Antibody Fv against a Pseudomonadota regulatory protein: a review of the mutations, one mutant at a time

The target was a regulatory protein from Pseudomonadota, and the sequence used may be only one domain of it. The binder was an antibody Fv, a VH paired with a VL, numbered sequentially along each chain.

Target sequence: MRYSPEALMAFVETVSCGSFSAAARRLRKSQSTISTAIAHLEADLGFSLFDRSSRQPVLTEEGKRVLSYVQAILSASDRLDEVALTLSGETEARLTFVLSDTLHPDSLEELMVAV

Starting design: VH: EVHLVESGGGLVQPGRSLRLSCAASGFTFDTLSMHWVRQAPGKGLEWVSDIDVYDGSTGYADSVKGRFTVSRDNAKNSLYLQMNSLRGEDTAIYYCAKVGYGKDSSYSHAMDVWGQGTTVTVSS VL: DIQMTQSPILLSASVGDRVTITCRASQSVYLFLNWYQQRTNGSPRLLIYAASNLASGVPSRFSGSGSGTDFTLTINSLQPDDEADYYCQQSYPAHPLTFGAGTRLEIK

Modelled complex:
């Protein structure tokens, strides 16, 4: 896949939260990390996803058009994760492992995304 | 597995205060985005408040803004709702709920685990 | 605030039927839409998140579709345990989150 999962997540979380700083907290990253990931995605796409002229990030017309496709990619990734857990025969054990206090929030989110 | 149990409901007079608690049985409570949702007798679901991951930002429905305060104590795996200046229209079952941490359930604010609810009755 | 309009308010159907419940948003919420089931005296249960994703443990006879302003929950081959209230909930914008008024599904 040409686009990084981190950049796709950064885009959708920023839309969901309505701010870069709130998305950064949800993703357990710095605001500069989120902003850079989105800028790289914009460069790869060849257009801006957010209009940065206002204080709050506002979707561009291009951003609105691609939002559902990005959400669909993330949805397909979640389905792959679910199938993979089922085939491993460890669905309950993996959910318990992921929710364990021995796993840091960043590790849990990264594990769920990367699978 | 995450399990949520609300407590602190009861019968109170208008203008009084009540504090609801939600105890979480789970390992990563501080990473959970949490919500309060209420349901008046015979009515539908109404979002009340949320608190984002860790000590994150809070949000409130207009009907409770200024009167209710949501907070969390991550050391005790507990979510709280301080309800001040209670009115008859605050009578409801109050549920706590957590947002799922999978990528699509997270950004969609999908509440994947709910408590059993605690009943608040505001009556003279 | 986004208004969420559910229809029908009351739906009566028989075991084995295919039923649909609709939810309309007053402005586009893209795919930021979730569906919940609430049985009598029960807590809400997540069925569908992000418009079309089936929540863990939910039978495949449930499905969700739509985007933007118009969304549908479909139950294929209705079962007795499906008698419940159903709610849609939007999350864009997230403050405030809003629910539809609900649809009561009764089994004949």

The starting design sat on a mostly helical surface of the target, and its two chains divided the work. In VH, D52 formed a salt bridge with target R26, V53 packed against target R25 and R26, and Y54 hydrogen-bonded to target R28. Further along, the third heavy loop placed K103 beside the acidic target residues D78 and D81, D104 against target L74 and D78, and Y107 against target V12 and Q71. S106 and H109 added hydrogen bonds to target E13 and S16. In VL, Y30 lay on target K64 and L67, L31 on target Q71, F32 on target V15 and S16, and Y92 on target V15, while N53 hydrogen-bonded to target S75. Every structure and every binding result described here came from computation; none was measured in a laboratory. Each mutant was compared with the best design up to that point, called the baseline.

The first mutant changed Y to F at position 30 of VL. With F30 in place, predicted binding stayed about level, and the starting design remained the baseline. Y30 had packed on target K64 and L67, and F30 packed on the same two residues. The mutation removed only a hydroxyl, and that hydroxyl had no hydrogen bond to the target in the model, which probably explains why so little changed.

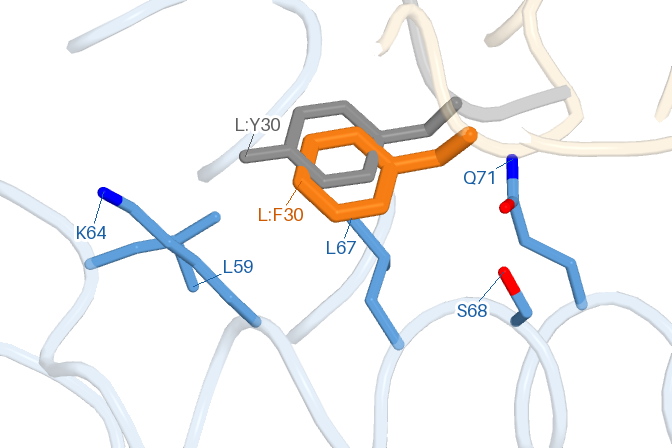
VL Y to F at position 30, with the old side chain in gray, the new one in orange and target residues K64 and L67 among those in blue. These views use one predicted model apiece and draw its polar contacts as dashes; the text follows the consensus of the predictions, so the two can differ.

The second mutant carried two VL mutations, F to L at position 32 and A to V at position 94. The call for the pair was that binding was down, and by a large margin in the prediction, so the baseline was kept. F32 had packed on target V15 and S16, while A94 had only grazed S16. The model could not place the mutant with any confidence, so there were no new contacts to read. Losing the flat aromatic ring at position 32 may have weakened the packing, but the two mutations were not separated.

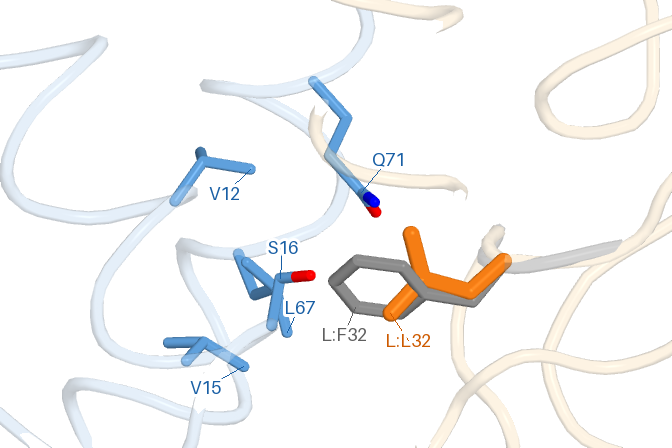
VL F to L at position 32, laid onto the earlier design's pose, near target V15 and S16.

The third mutant paired Y to A at position 107 of VH with L to R at position 31 of VL. Relative to the baseline, it was predicted to bind better, and it became the new baseline. A107 gave up the tyrosine's packing on target V12 and Q71 but kept the hydrogen bond from its backbone to S16. R31 kept its backbone hydrogen bond to Q71 and now packed on S68 as well. The binder also shifted on the target: VH S33 gained a hydrogen bond to R26, and the backbones of K103 and S105 gained hydrogen bonds to D78. The smaller side chain at 107 may have allowed that closer fit, though the predicted gain belongs to the pair.

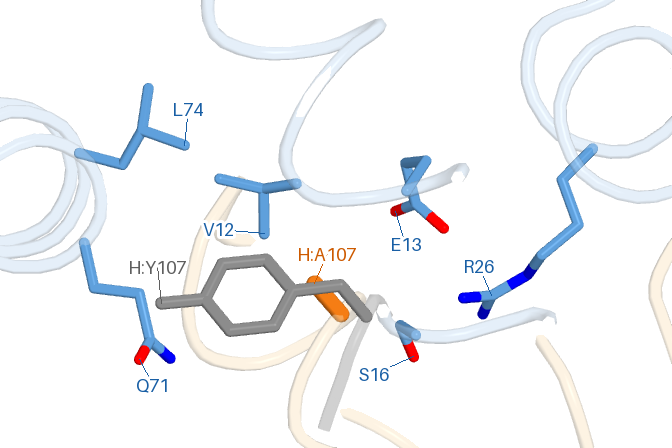
VH Y to A at position 107, near target V12, S16 and Q71.

The fourth mutant combined D to S at position 52 of VH with F to I at position 32 of VL. The model output was strongly impaired binding to the target, and the baseline did not change. D52 had held its salt bridge with target R26, and F32 had packed on target V12, S16 and Q71. No reliable pose came back for the mutant. Serine has no charge to offer an arginine, which is a likely part of the loss, but isoleucine arrived at the same time and the shares cannot be divided.

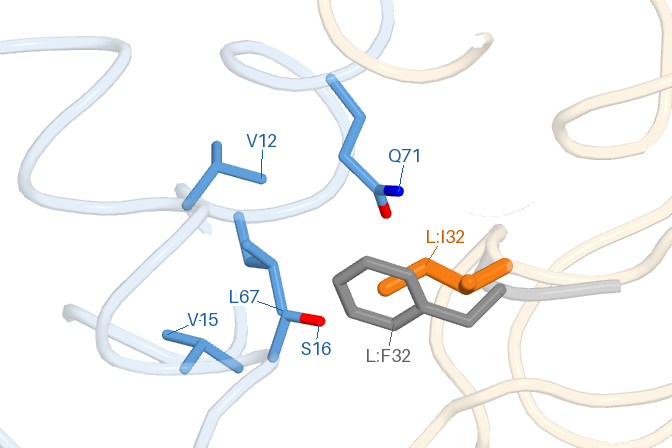
VL F to I at position 32, laid onto the earlier design's pose, near target V12, S16 and Q71.

The fifth mutant had two mutations in the third heavy loop, S to G at position 106 and H to K at position 109. What it did to predicted binding, relative to the baseline, was reduce it severely, and it was set aside. S106 had made hydrogen bonds to target R26 through both its backbone and its side chain; G106 made neither and only brushed Q71 and S75. K109 found no steady partner. The pose moved, and the D52 packing on R26 and the K103 salt bridge with D81 went with it. Glycine has no side chain to hydrogen-bond with, which probably contributed, although the lysine's share is unknown.

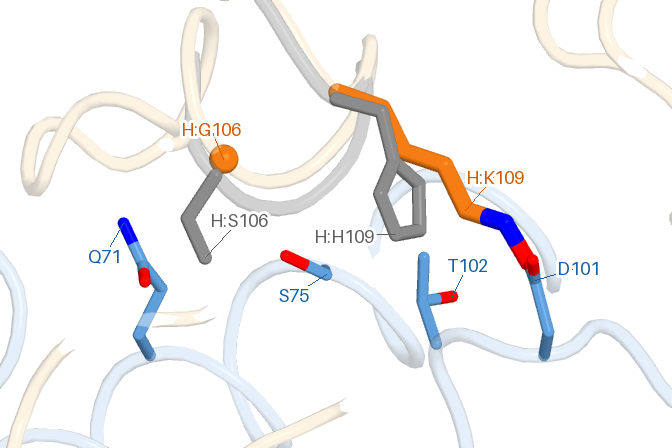
VH S to G at position 106 and H to K at position 109, with the old binder laid onto the new pose, near target Q71 and S75.

The sixth mutant joined G to P at position 102 of VH with Y to M at position 30 of VL. Applied to the baseline, the pair was predicted to make binding go down, so the baseline stood. G102 had barely met target D78, whereas P102 packed on target E13, R26 and L27. M30 held on to L67 but dropped the contacts Y30 had made with L59 and K64. The pose shifted, costing Y54 its packing on R28 and K103 its packing on M9 and L74. The new proline contacts probably did not repay those losses, but neither mutation was tested alone here.

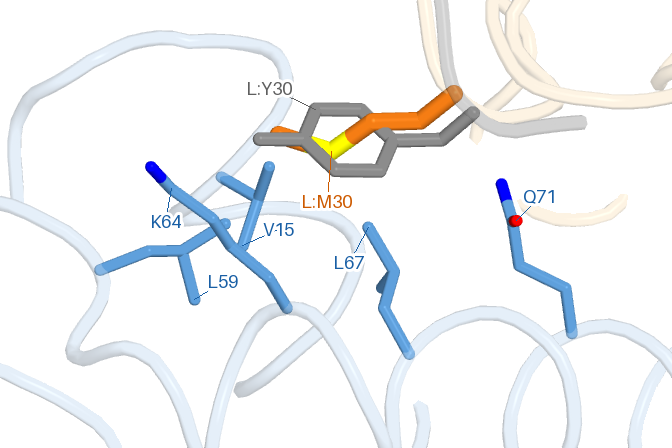
VL Y to M at position 30, near target L59, K64 and L67.

The seventh mutant changed Y to H at position 92 of VL. With H92 in place, predicted binding fell far below the baseline, which was retained. Y92 had packed on target V15, and the mutant gave no dependable pose to compare it with. Histidine is smaller and more polar than tyrosine, so it is probably a poorer partner for a greasy valine.

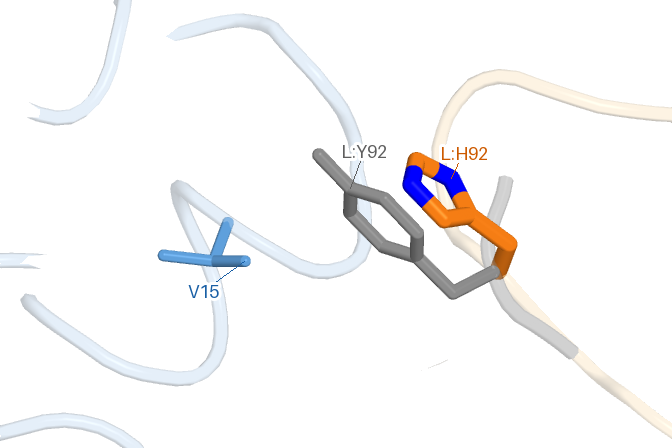
VL Y to H at position 92, laid onto the earlier design's pose, near target V15.

The eighth mutant changed D to F at position 52 of VH. The call here was that binding was down, again by a large predicted margin, and the baseline was unchanged. D52 had packed on target R26 and formed a salt bridge with it. The mutant's pose was too uncertain to show what F52 touched. Phenylalanine cannot supply the negative charge that R26 had been paired with, and that is the likeliest reason.

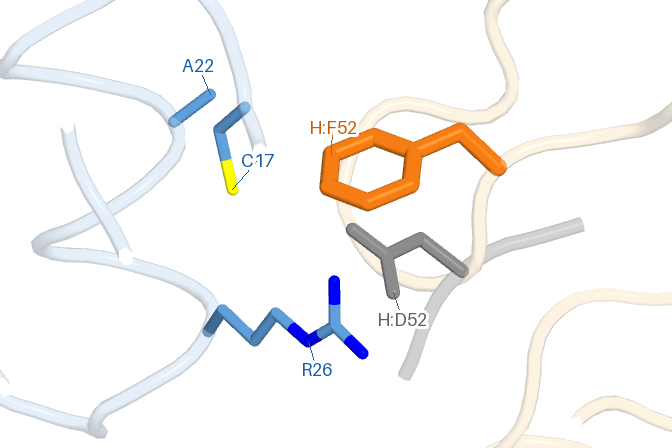
VH D to F at position 52, near target R26.

The ninth mutant changed A to H at position 107 of VH and R to T at position 31 of VL. Relative to the baseline, it was predicted to bind far worse, and it was not carried forward. A107 had contributed its backbone hydrogen bond to target S16, and R31 had packed on target S68 and Q71. The model offered no trustworthy placement for the replacements. Histidine is bulkier than alanine and threonine reaches less far than arginine, so either could have disturbed the fit; the result does not say which did.

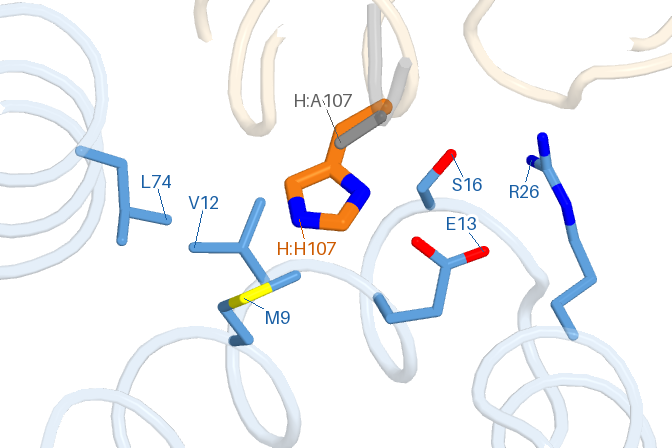
VH A to H at position 107, near target V12, E13 and S16.

The tenth mutant returned to position 30 of VL and changed Y to F, this time on the current baseline. The model output was improved binding to the target, and this mutant became the new baseline. F30 packed on target L59, K64 and L67, exactly as Y30 had, while N53 lost its packing on S75. The same mutation had made almost no predicted difference on the starting design, and the contacts do not explain why it helped here.

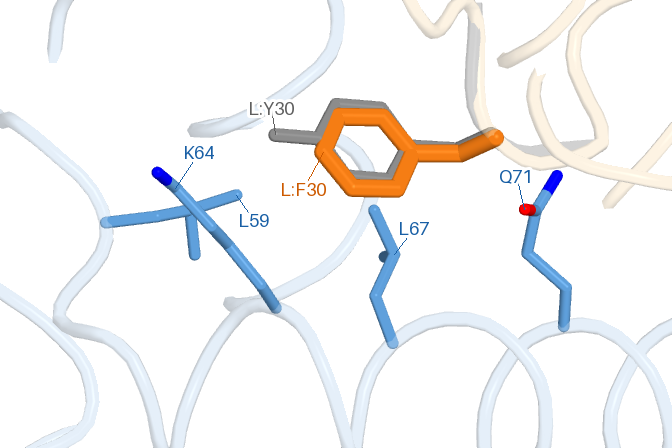
VL Y to F at position 30, near target L59, K64 and L67.

The eleventh mutant carried D to N at position 52 and Y to F at position 54, both in VH. What the pair did to predicted binding, relative to the baseline, was reduce it by a wide margin, so it was dropped. D52 had its salt bridge with target R26, and Y54 both packed on and hydrogen-bonded to target R28. The mutant had no well-defined pose. Asparagine is close to aspartate in size but uncharged, so the lost charge is a reasonable suspect, with the missing tyrosine hydroxyl as a possible second.

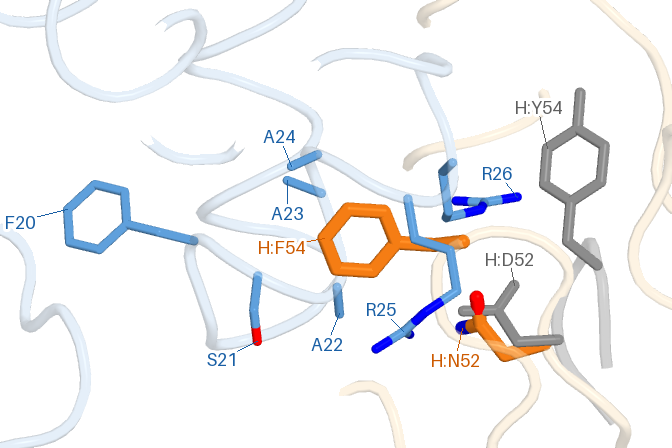
VH D to N at position 52 and Y to F at position 54, laid onto the earlier design's pose, near target R25 and R26.

The twelfth mutant changed S to T at position 106 of VH. Applied to the baseline, it was predicted to make binding go down, and the baseline held. S106 had hydrogen-bonded to target R26 through backbone and side chain; T106 lost both and only skimmed E13 and R26. H109 gained a hydrogen bond to R26, but D104 lost one to Q71. Threonine keeps the hydroxyl, so the extra bulk is the more likely problem.

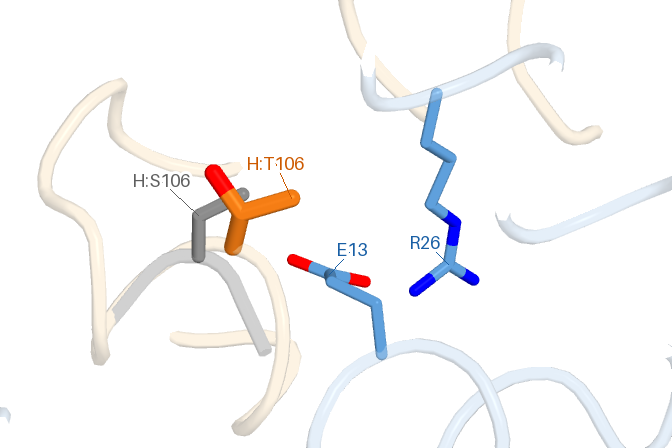
VH S to T at position 106, near target E13 and R26.

The thirteenth mutant changed G to D at position 102 of VH. With D102 in place, predicted binding fell, and the baseline stayed put. Both G102 and D102 made only slight contact with target D78. Nearby, D104 gave up its contacts with Q71 and came close to D78, and the backbone of S105 lost its hydrogen bond to D78. Adding a negative charge beside an acidic residue probably caused repulsion.

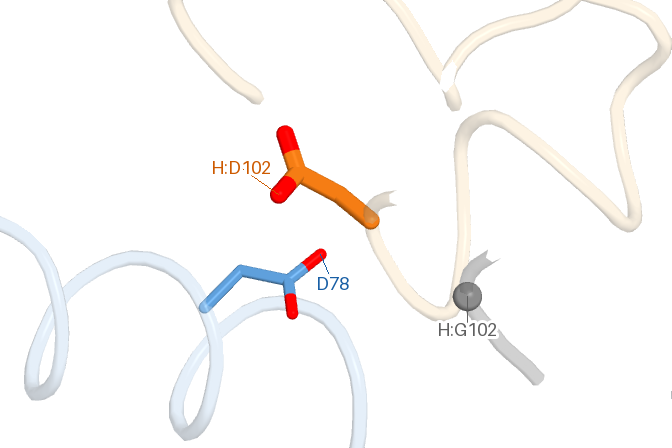
VH G to D at position 102, near target D78.

The fourteenth mutant changed S to K at position 33 of VH. The call was that binding was down, with a large predicted loss, and the baseline was kept. Both S33 and K33 touched target R26 only lightly, but around them D52 and V53 lost their packing on R26, and S106 lost its backbone hydrogen bond to it. Two positive charges side by side probably pushed apart.

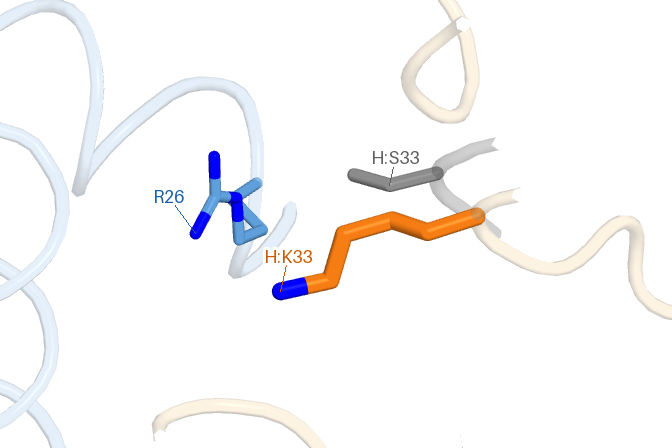
VH S to K at position 33, near target R26.

The fifteenth mutant changed D to Q at position 104 of VH. Relative to the baseline, it was predicted to bind better, and it became the new baseline. D104 had hydrogen-bonded to target Q71 and S75. Q104 lost those bonds but still packed on Q71, L74 and S75 and kept its backbone hydrogen bond to D78. VL Y49 gained packing on D78, and N53 regained its packing on S75, while Y54 lost its hydrogen bond to R28. Removing a negative charge next to acidic D78 is the likely benefit.

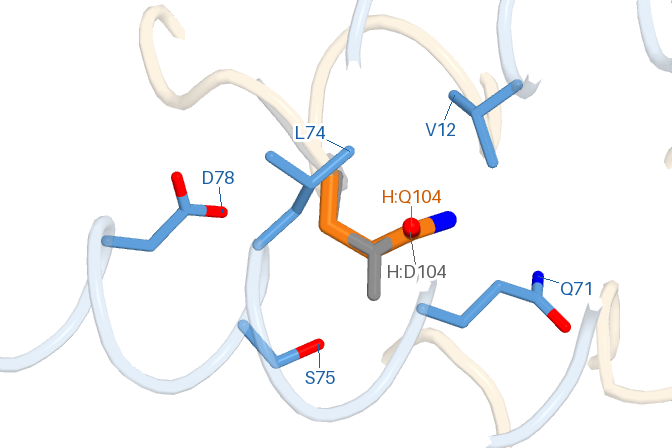
VH D to Q at position 104, near target Q71, L74, S75 and D78.

The sixteenth mutant changed D to Y at position 52 of VH. The model output was impaired binding to the target, and the baseline was not replaced. Y52 still packed on target R26 but lost the salt bridge. D55 formed a new one with R25, and H109 gained a hydrogen bond to R26, while S33 lost its hydrogen bond and V53 its packing there. The lost charge pairing at position 52 probably outweighed the gains.

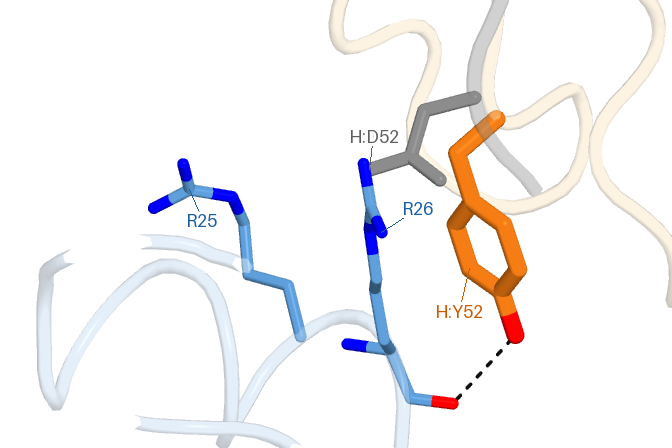
VH D to Y at position 52, near target R25 and R26.

The overall best was therefore the fifteenth mutant. It differed from the starting design by Y to A at 107 and D to Q at 104 in VH, and by L to R at 31 and Y to F at 30 in VL. It was predicted to bind far better than the start, with a confidently modelled interface.

Final design: VH: EVHLVESGGGLVQPGRSLRLSCAASGFTFDTLSMHWVRQAPGKGLEWVSDIDVYDGSTGYADSVKGRFTVSRDNAKNSLYLQMNSLRGEDTAIYYCAKVGYGKQSSASHAMDVWGQGTTVTVSS VL: DIQMTQSPILLSASVGDRVTITCRASQSVFRFLNWYQQRTNGSPRLLIYAASNLASGVPSRFSGSGSGTDFTLTINSLQPDDEADYYCQQSYPAHPLTFGAGTRLEIK

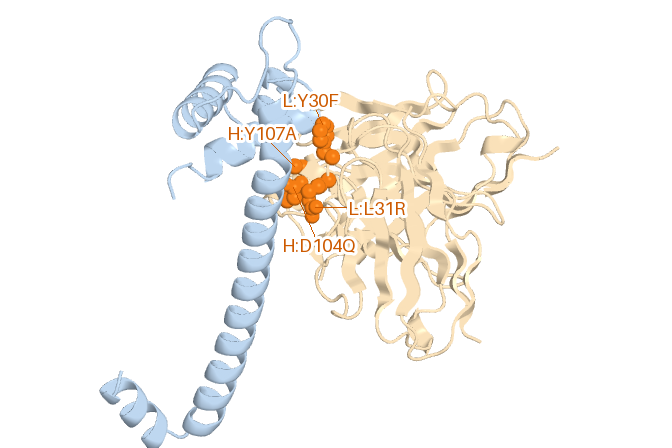
The whole final complex, with the target in pale blue, the binder in pale orange and the side chains that differ from the start as orange spheres.

The predictions favor a binder that matches this target's charges. Target R26 wants a negative charge at VH 52: F and Y each lowered predicted binding alone, and S and N did so in company. The predictions also favor a small, uncharged residue at VH 33, where lysine fared badly, and serine at VH 106, where threonine alone was worse and glycine, tested with another mutation, was much worse. Near target D78 and D81 the preference reverses. K103 suits that acidic patch, neutral Q104 was favored over aspartate, and a new acid at VH 102 is best avoided.

On the light chain, the predictions favor aromatic side chains against the greasier parts of the surface. Y92 on target V15 should stay, since histidine was predicted to be much worse. F32 looks worth keeping, though leucine and isoleucine were tried only alongside other mutations. At VL 30, F was predicted to be level with Y or better, depending on the baseline, and methionine was tried only with a proline elsewhere. A107 in VH and R31 in VL were favored as a pair, and replacing both was costly in the predictions, so their separate values remain open. So does that of Y54, whose hydrogen bond to R28 was absent from the best design.